The target is a cytoplasmic protein from Gammaproteobacteria: MHSYRLVVRREGRTVGHFETMGMNALEDACRARTMFENESGCQCELWVADSERRILESSPQGMKILASEKCYRPA

The starting design is an 83-residue minibinder: MSEEEIKKLVKKVLKELKKNGSVFEKPKDVLSEITIKKSDNPDSDIELVLGGPGKKIKFVLTADEEEEIVEIVVKVMKAVLLN

Folding the sequences together gives this model.
């Protein structure tokens, strides 16, 4: 299952990003990209993740998951 | 759900975030959940999670002004939920 992230910039400033998931994740992200890129001075970057990385801590009490992050790459 | 209704909902959620620090709502129609919280980033990033049937959208926004936040969220919701 793939997750997509669209990063939105306006006038060179990153205003945010959002992530889509589910059966239409790519289609949804692409539709949003088109809507944003119709704005003058707006650029988007599309990223995809199909895997996760987990950061673990080992202690006397055992293993603990500190973080779970999707690994994004250029789509 | 109309664009005007989305604007109203987003503005309501943002206003309550400023008051309460976080918001969780469960609208009955298109959205099954709305969660908003302030990001751990000291530069005032806002995390907004919107969920609907079979879809979830997570936003991370560098919030400067309410009007810009509303515009971005409405545009994404139109692309993802209302097409």
């Amino acid at each position: 299952m793939h997750s997509y992230r669209l990063v939105v910039r306006r006038e060179g400033r990153t205003v945010g990003h959002f992530e889509t998931m589910g059966m239409n994740a790519l289609e949804d992200a692409c539709r949003a990209r088109t809507m944003f890129e119709n704005e003058s001075g707006c650029q988007c970057e599309l990223w995809v993740a199909d895997s996760e990385r987990r950061i673990l801590e080992s202690s006397p009490q055992g293993m603990k998951i500190l973080a779970s992050e999707k690994c994004y790459r250029p789509a | 759900m109309s664009e005007e209704e989305i604007k109203k909902l987003v503005k309501k959620v943002l206003k309550e975030l400023k008051k309460n620090g976080s918001v969780f709502e469960k609208p009955k129609d298109v959205l099954s959940e709305i969660t908003i919280k302030k990001s751990d980033n000291p530069d005032s990033d806002i995390e907004l999670v919107l969920g609907g049937p079979g879809k979830k959208i997570k936003f991370v926004l560098t919030a400067d002004e309410e009007e810009e936040i509303v515009e971005i969220v409405v545009k994404v919701m139109k692309a993802v939920l209302l097409n």

The site combines an exposed strand edge of the target, running through V15, H17, F18 and E19, with a neighboring helix carrying D28, R31, M35 and F36. Strand 4 of the binder pairs with that edge through backbone hydrogen bonds. The binder's helix 2 lies against the target helix and also reaches target R10 and R13.

All structures here are computed, and whether a change helps or harms binding is likewise a prediction that no experiment has checked. Each step applies changes to the binder and is compared with the running best, which at first is the starting design.

## Step 1: Positions 54 and 59

G54Q + F59I leaves the predicted stability of the complex about the same, so it is not kept. Binder I59 rests against target F18 as the phenylalanine did, suggesting that this contact needs no aromatic ring. Binder Q54 and K56 gain backbone hydrogen bonds to target M23 and M21, respectively, while binder I57 shifts from target F18 to T20. The longer strand pairing brings no clear net benefit.

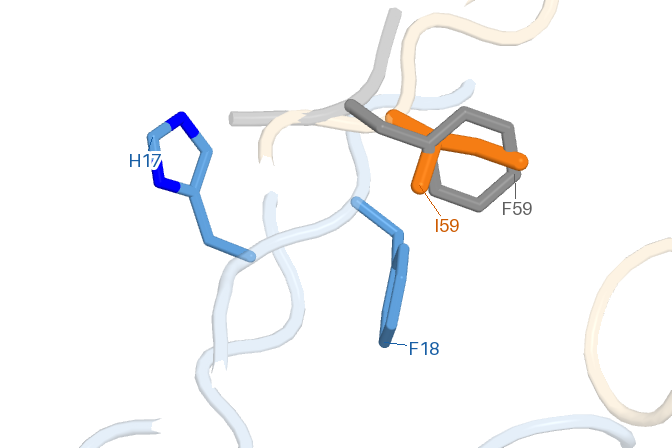
F59I beside target H17 and F18, with the old side chain in gray, the new one in orange and target residues in blue. The close-ups each come from a single predicted structure, whose polar contacts are dashed; the text goes by what most predictions agree on, which may be fewer bonds.

## Step 2: Positions 56 and 83

The calculation is indifferent to K56H + N83D, and the running best stands. Binder K56 only grazes the target, whereas H56 lies against target M21 and bonds to its backbone. Binder D83 turns a simple contact with target R31 into a salt bridge. Such a pair may be worth little at a chain end, where water competes for the charges.

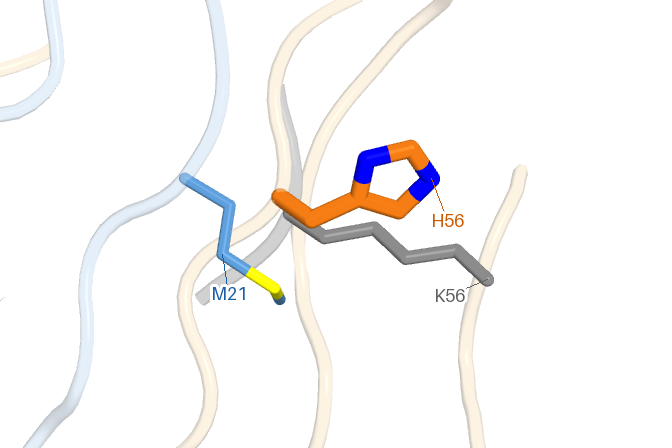
K56H next to target M21.

## Step 3: Positions 68 and 80

E68A + V80A is predicted to destabilize the complex and is discarded. The variant cannot be placed reliably on the target, so only the old contacts offer clues. Binder E68 forms salt bridges with target R10 and R13, and binder V80 touches target D28. Alanine removes the charge from one and bulk from the other, and either loss could matter.

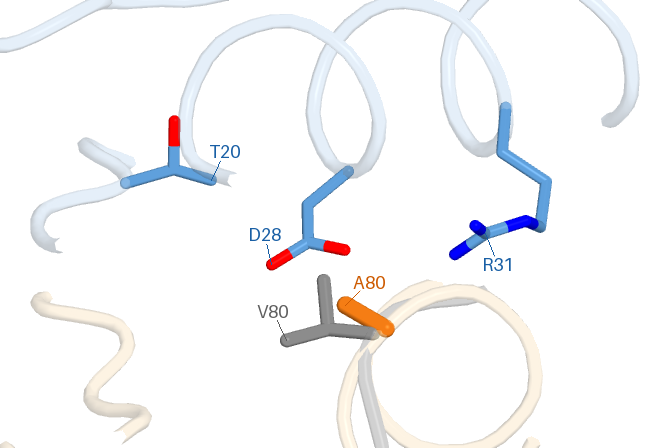
V80A with target T20, D28 and R31.

## Step 4: Positions 59 and 68

F59Y + E68L is strongly disfavored by the calculation and is dropped. No dependable bound structure emerges. Leucine cannot replace the charge that binder E68 offers target R10 and R13, while tyrosine adds a hydroxyl where binder F59 meets the nonpolar ring of target F18. Both are plausible costs, since a buried hydroxyl generally needs a hydrogen-bond partner.

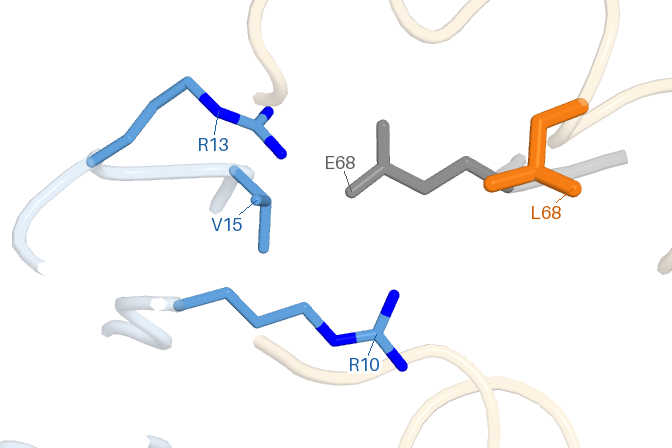
E68L, overlaid on the earlier design's pose, with target R10, R13 and V15.

## Step 5: Positions 71 and 79

The calculation disfavors E71Q + A79Y, which is set aside. Binder Q71 holds target R10 with a hydrogen bond in place of a salt bridge. Binder A79 sits close against target R31 and A32, but Y79 leaves them for target M35, and binder I72, K78 and N83 lose contacts along the target helix. The large ring may be wedging the helices apart, though the lost charge could also contribute.

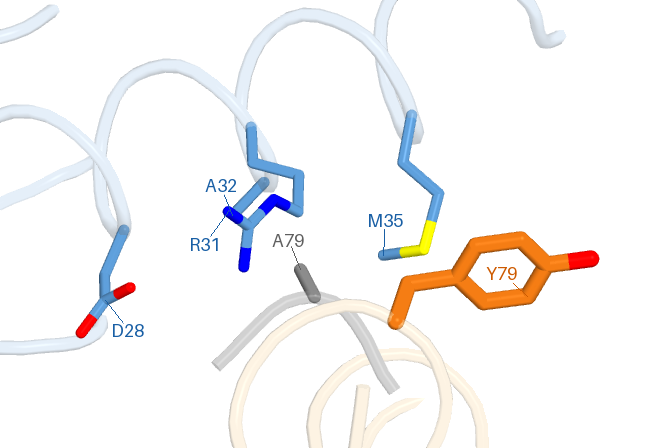
A79Y among target D28, R31, A32 and M35.

## Step 6: Positions 68 and 79

With E68A + A79I, the complex is predicted to be less stable, and neither change is kept. Binder A68 loses the salt bridges to target R10 and R13 and finds no lasting replacement. Binder I79 retains target R31 but trades A32 for M35. As with tyrosine here, binder K78 and N83 lose their contacts, which hints that room at position 79 is limited.

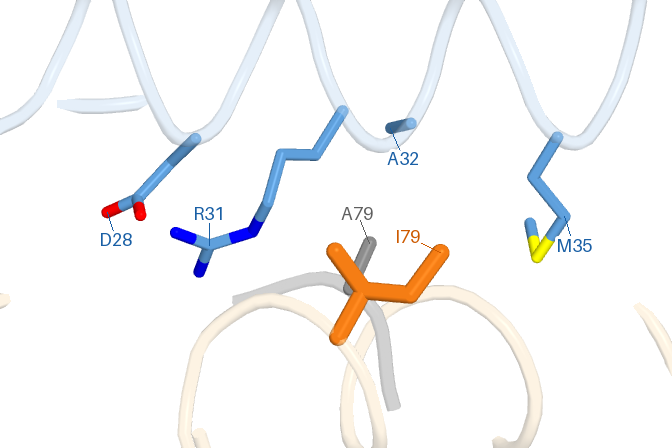
A79I among target D28, R31, A32 and M35.

## Step 7: Positions 75 and 80

K75R + V80I makes little predicted difference and is not adopted. Binder R75 preserves the lysine's salt bridge to target E39 and its packing against M35 and F36, adding a hydrogen bond to the M35 backbone. Binder I80 still touches target D28. Both changes conserve the original chemistry, and contacts elsewhere show a mix of gains and losses.

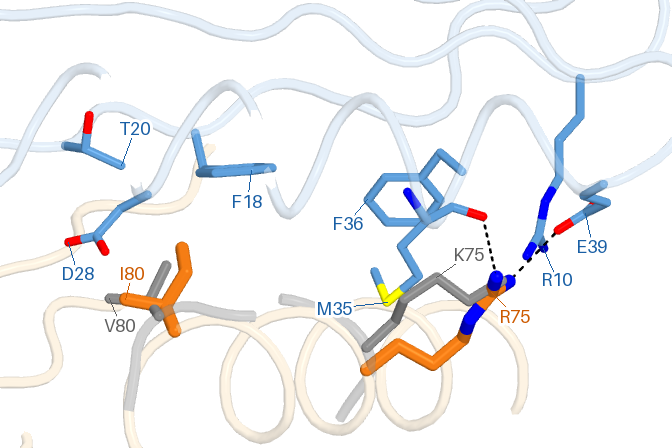
K75R and V80I with target R10, F18, T20, D28, M35, F36 and E39.

## Step 8: Positions 56 and 59

K56N + F59Y is disfavored by the calculation, so the running best is unchanged. How this variant sits on the target is uncertain. Binder K56 has little contact to lose, whereas binder F59 lies against target F18. Tyrosine at 59 has now appeared in two disfavored pairs, making its hydroxyl a suspect without isolating its effect.

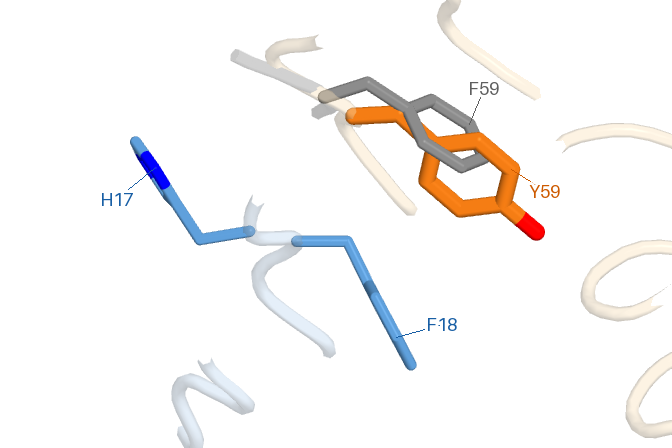
F59Y beside target H17 and F18.

## Step 9: Positions 55 and 72

Predicted stability holds level with K55P + I72V, and the pair is not carried forward. Proline gives up the salt bridge from binder K55 to target D28. The shorter binder V72 keeps target F36 but no longer reaches target V15, which binder E68 now touches. Neither lost contact appears essential.

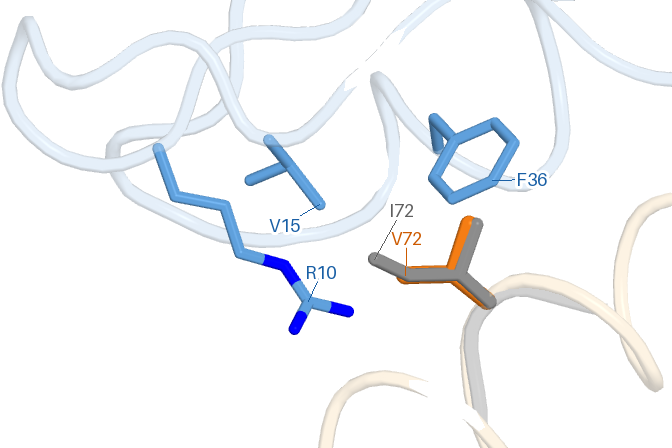
I72V with target R10, V15 and F36.

## Step 10: Positions 59 and 75

F59T + K75S is predicted to destabilize the complex greatly and is rejected. There is no trustworthy model of the new contacts, but both changes put small polar groups in place of large side chains. Threonine probably covers target F18 poorly. Serine has neither the length that lays binder K75 across target M35 and F36 nor the charge that pairs it with target E39.

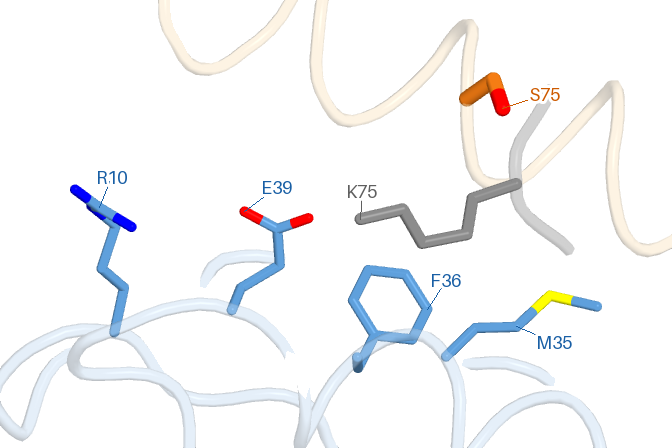
K75S with target R10, M35, F36 and E39.

## Step 11: Positions 68 and 71

The calculation goes against E68D + E71R, and it is not retained. The bound arrangement is unresolved. In the running best, binder E68 and E71 both pair with target R10, and E68 also reaches target R13. Aspartate shortens that reach, while arginine at 71 could repel target R10 even as it relieves the like-charge encounter with target E39.

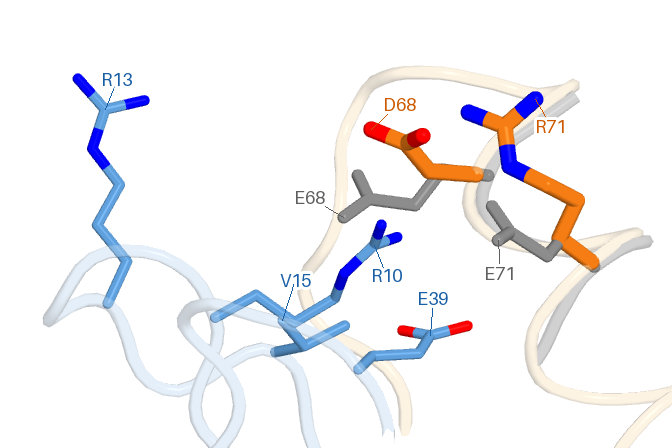
E68D and E71R with target R10, R13, V15 and E39.

## Step 12: Positions 56 and 64

K56N + D64L is neither favored nor disfavored by the calculation, leaving the running best in place. Binder N56 gains a backbone hydrogen bond to target M21, and binder L64 brings a previously unengaged loop position against target V15. Because K56N is tolerated here, F59Y becomes the likelier cause of the loss in step 8.

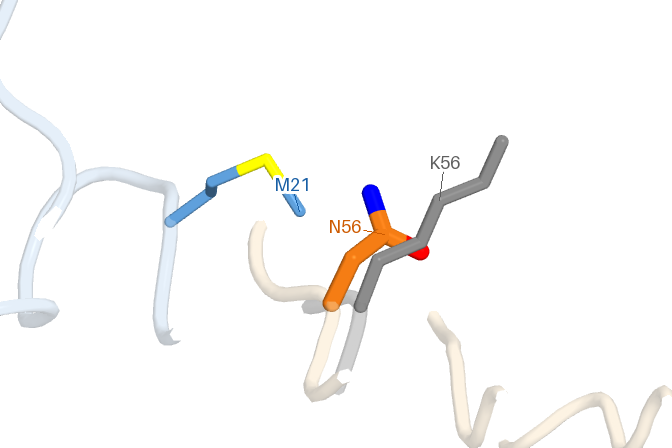
K56N next to target M21.

## Step 13: Positions 57 and 68

I57E + E68D lowers the predicted stability of the complex and is discarded. Its contacts cannot be read with confidence. Glutamate puts a charge where binder I57 meets target F18, probably a poor match for an aromatic face. E68D again belongs to a disfavored pair, so reaching target R10 and R13 may take length as well as charge.

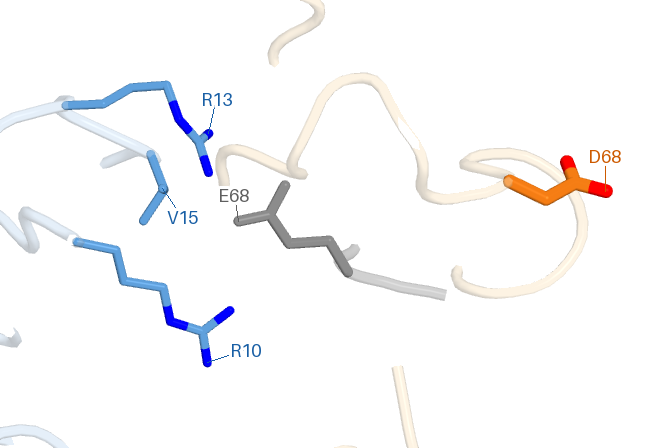
E68D, overlaid on the earlier design's pose, with target R10, R13 and V15.

## Step 14: Positions 71 and 76

E71D + V76A comes out roughly neutral in the calculation and is not kept. Binder D71 maintains the salt bridge to target R10 and remains near target E39. Binder A76, although smaller than valine, still touches target F18 and F36, and binder T62 gains contact with target V15. Positions 71 and 76 seem to tolerate shortening when their chemical character is preserved.

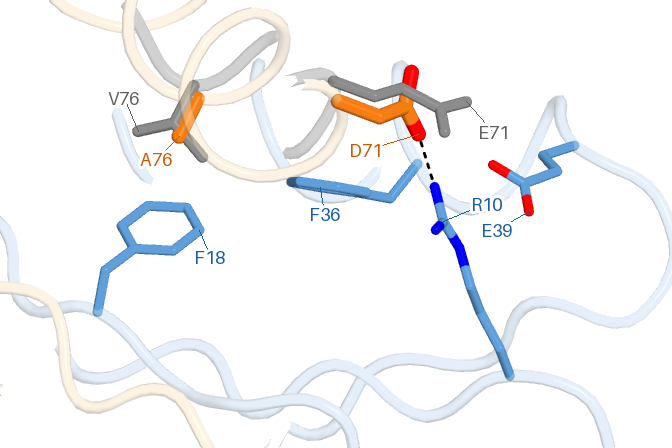
E71D and V76A with target R10, F18, F36 and E39.

## Step 15: Positions 57 and 62

I57V + T62S is predicted to stabilize the complex and becomes the running best. The changed residues keep their roles: binder V57 lies against target F18, and binder S62 makes the backbone hydrogen bond to target V15. The gain in contacts is at binder K56, which now meets target M21 and bonds to its backbone. Smaller side chains may let the strand settle more closely, but the same K56 contacts appear in steps 1 and 7 without benefit, so they cannot fully explain the result.

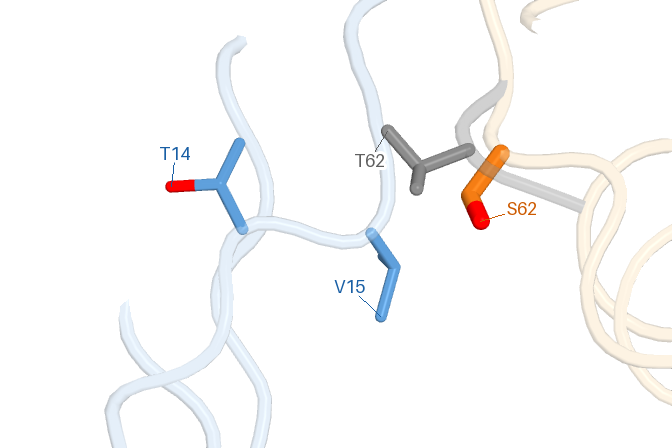
T62S beside target T14 and V15.

## Step 16: Positions 56 and 61

K56T + L61H is disfavored by the calculation relative to the new running best and is dropped. Binder T56 still touches target M21 but loses the backbone hydrogen bond. Binder L61 covers target G16, whereas H61 only brushes that region. Glycine leaves a hollow on a strand's surface, which leucine may fill better than the more polar histidine. Either change could account for the loss.

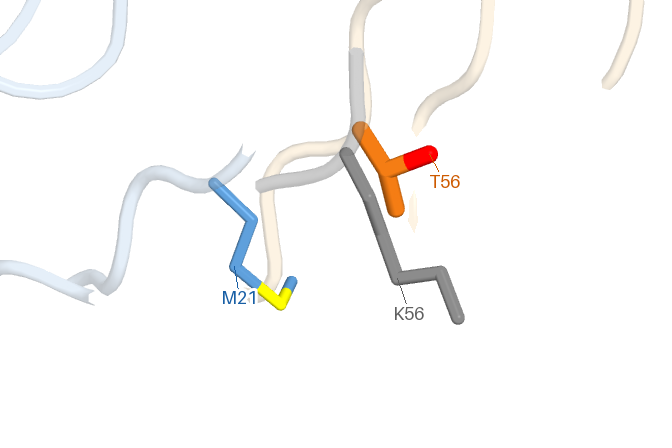
K56T next to target M21.

## Step 17: Positions 68 and 75

For E68K + K75R, the prediction is a large destabilization, and the running best stands. Binder K68 makes no lasting target contact, having replaced the partner of target R10 and R13 with a charge like their own. Binder R75 makes the same contacts as in step 7, where it is tolerated. The charge reversal is therefore the likelier cause, although binder K56, K78 and A79 also lose some packing.

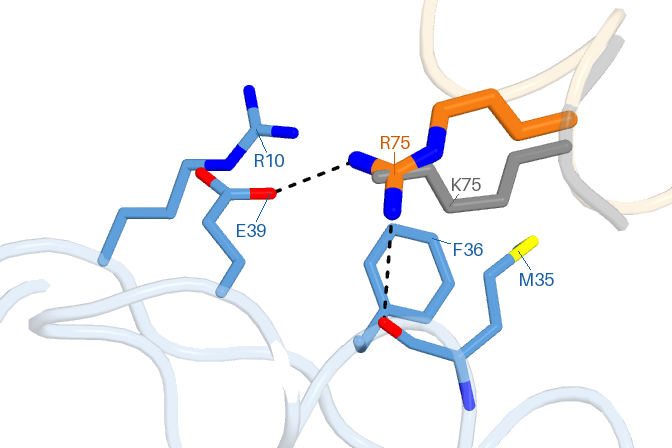
K75R with target R10, M35, F36 and E39.

## Step 18: Positions 60 and 80

V60I + V80L is predicted to destabilize the complex and is set aside. Binder I60 keeps the backbone bond and side-chain contact with target H17. Binder L80 extends beyond target D28 to F18 and T20, but binder K56 loses its hold on target M21, and binder K55 comes near the like charge of target R31. The added bulk may displace that end of the binder strand.

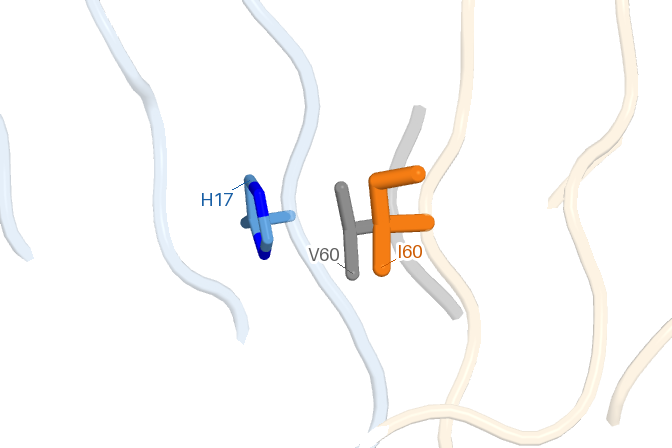
V60I beside target H17.

## Step 19: Positions 36 and 54

I36A + G54N is strongly favored by the calculation and becomes the running best. Binder position 36, in strand 2, has no sustained target contact before or after. Binder N54 makes the backbone hydrogen bond to target M23 that G54 already makes in the previous running best. The contacts thus do not explain the gain. Asparagine might restrain the loop, or alanine might adjust the binder's own packing, but neither change is tested alone.

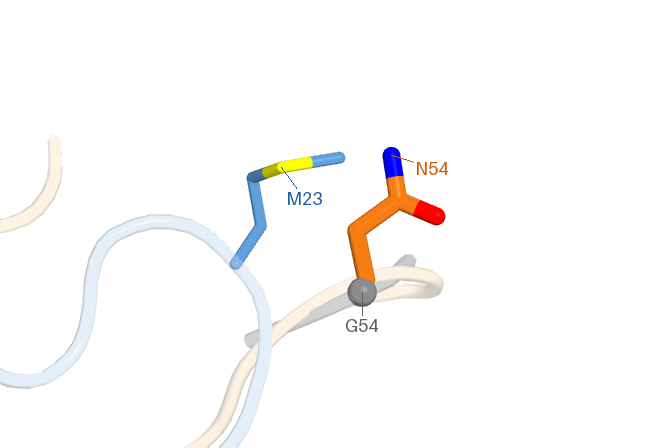
G54N next to target M23.

## The resulting design

The best design overall carries I36A + G54N + I57V + T62S. It is predicted to form a much more stable complex than the starting design, and its interface is modelled with confidence.

Its sequence is: MSEEEIKKLVKKVLKELKKNGSVFEKPKDVLSEITAKKSDNPDSDIELVLGGPNKKVKFVLSADEEEEIVEIVVKVMKAVLLN

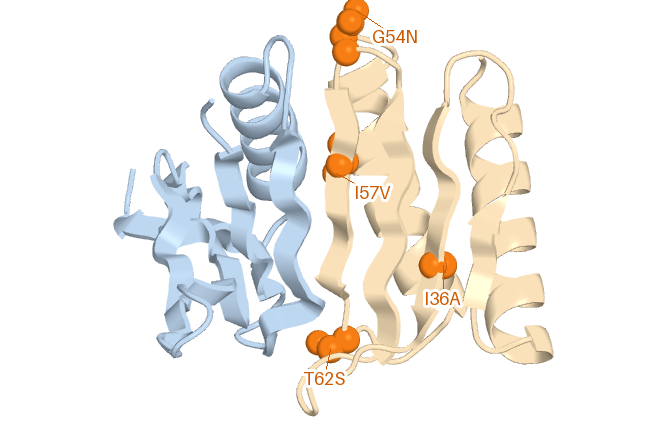
The whole final complex, with the target in pale blue, the binder in pale orange and side chains that differ from the start as orange spheres.

## What the predictions favor

The predictions favor a binder strand and flanking loops that pair with the target backbone from V15 to M23. Along it, binder positions 57 and 59 suit nonpolar side chains against target F18, with binder V60 against target H17. The favored combinations are V57 with S62, and A36 with N54. Since all changes come in pairs, preferences at single positions remain inferences.

On the binder's helix 2, the most consistent preference is glutamate at 68, facing target R10 and R13: every variant that replaces it is disfavored, even with aspartate. Binder position 71 accepts either acidic residue, and 75 suits a long positive side chain that crosses target M35 and F36 to reach E39. Modest nonpolar residues serve at binder 72 and 76, alanine at 79, and valine or isoleucine at 80.

In the binder, the calculations argue against removing the negative charge at 68 or 71, putting polar groups at 57, 59 or 61, cutting 75 down to serine, enlarging 79, or combining isoleucine at 60 with leucine at 80. Extra contacts at the rim often bring no predicted gain, so the priority is to preserve the strand pairing, the cover over target F18 and F36, and the acidic partners of target R10 and R13.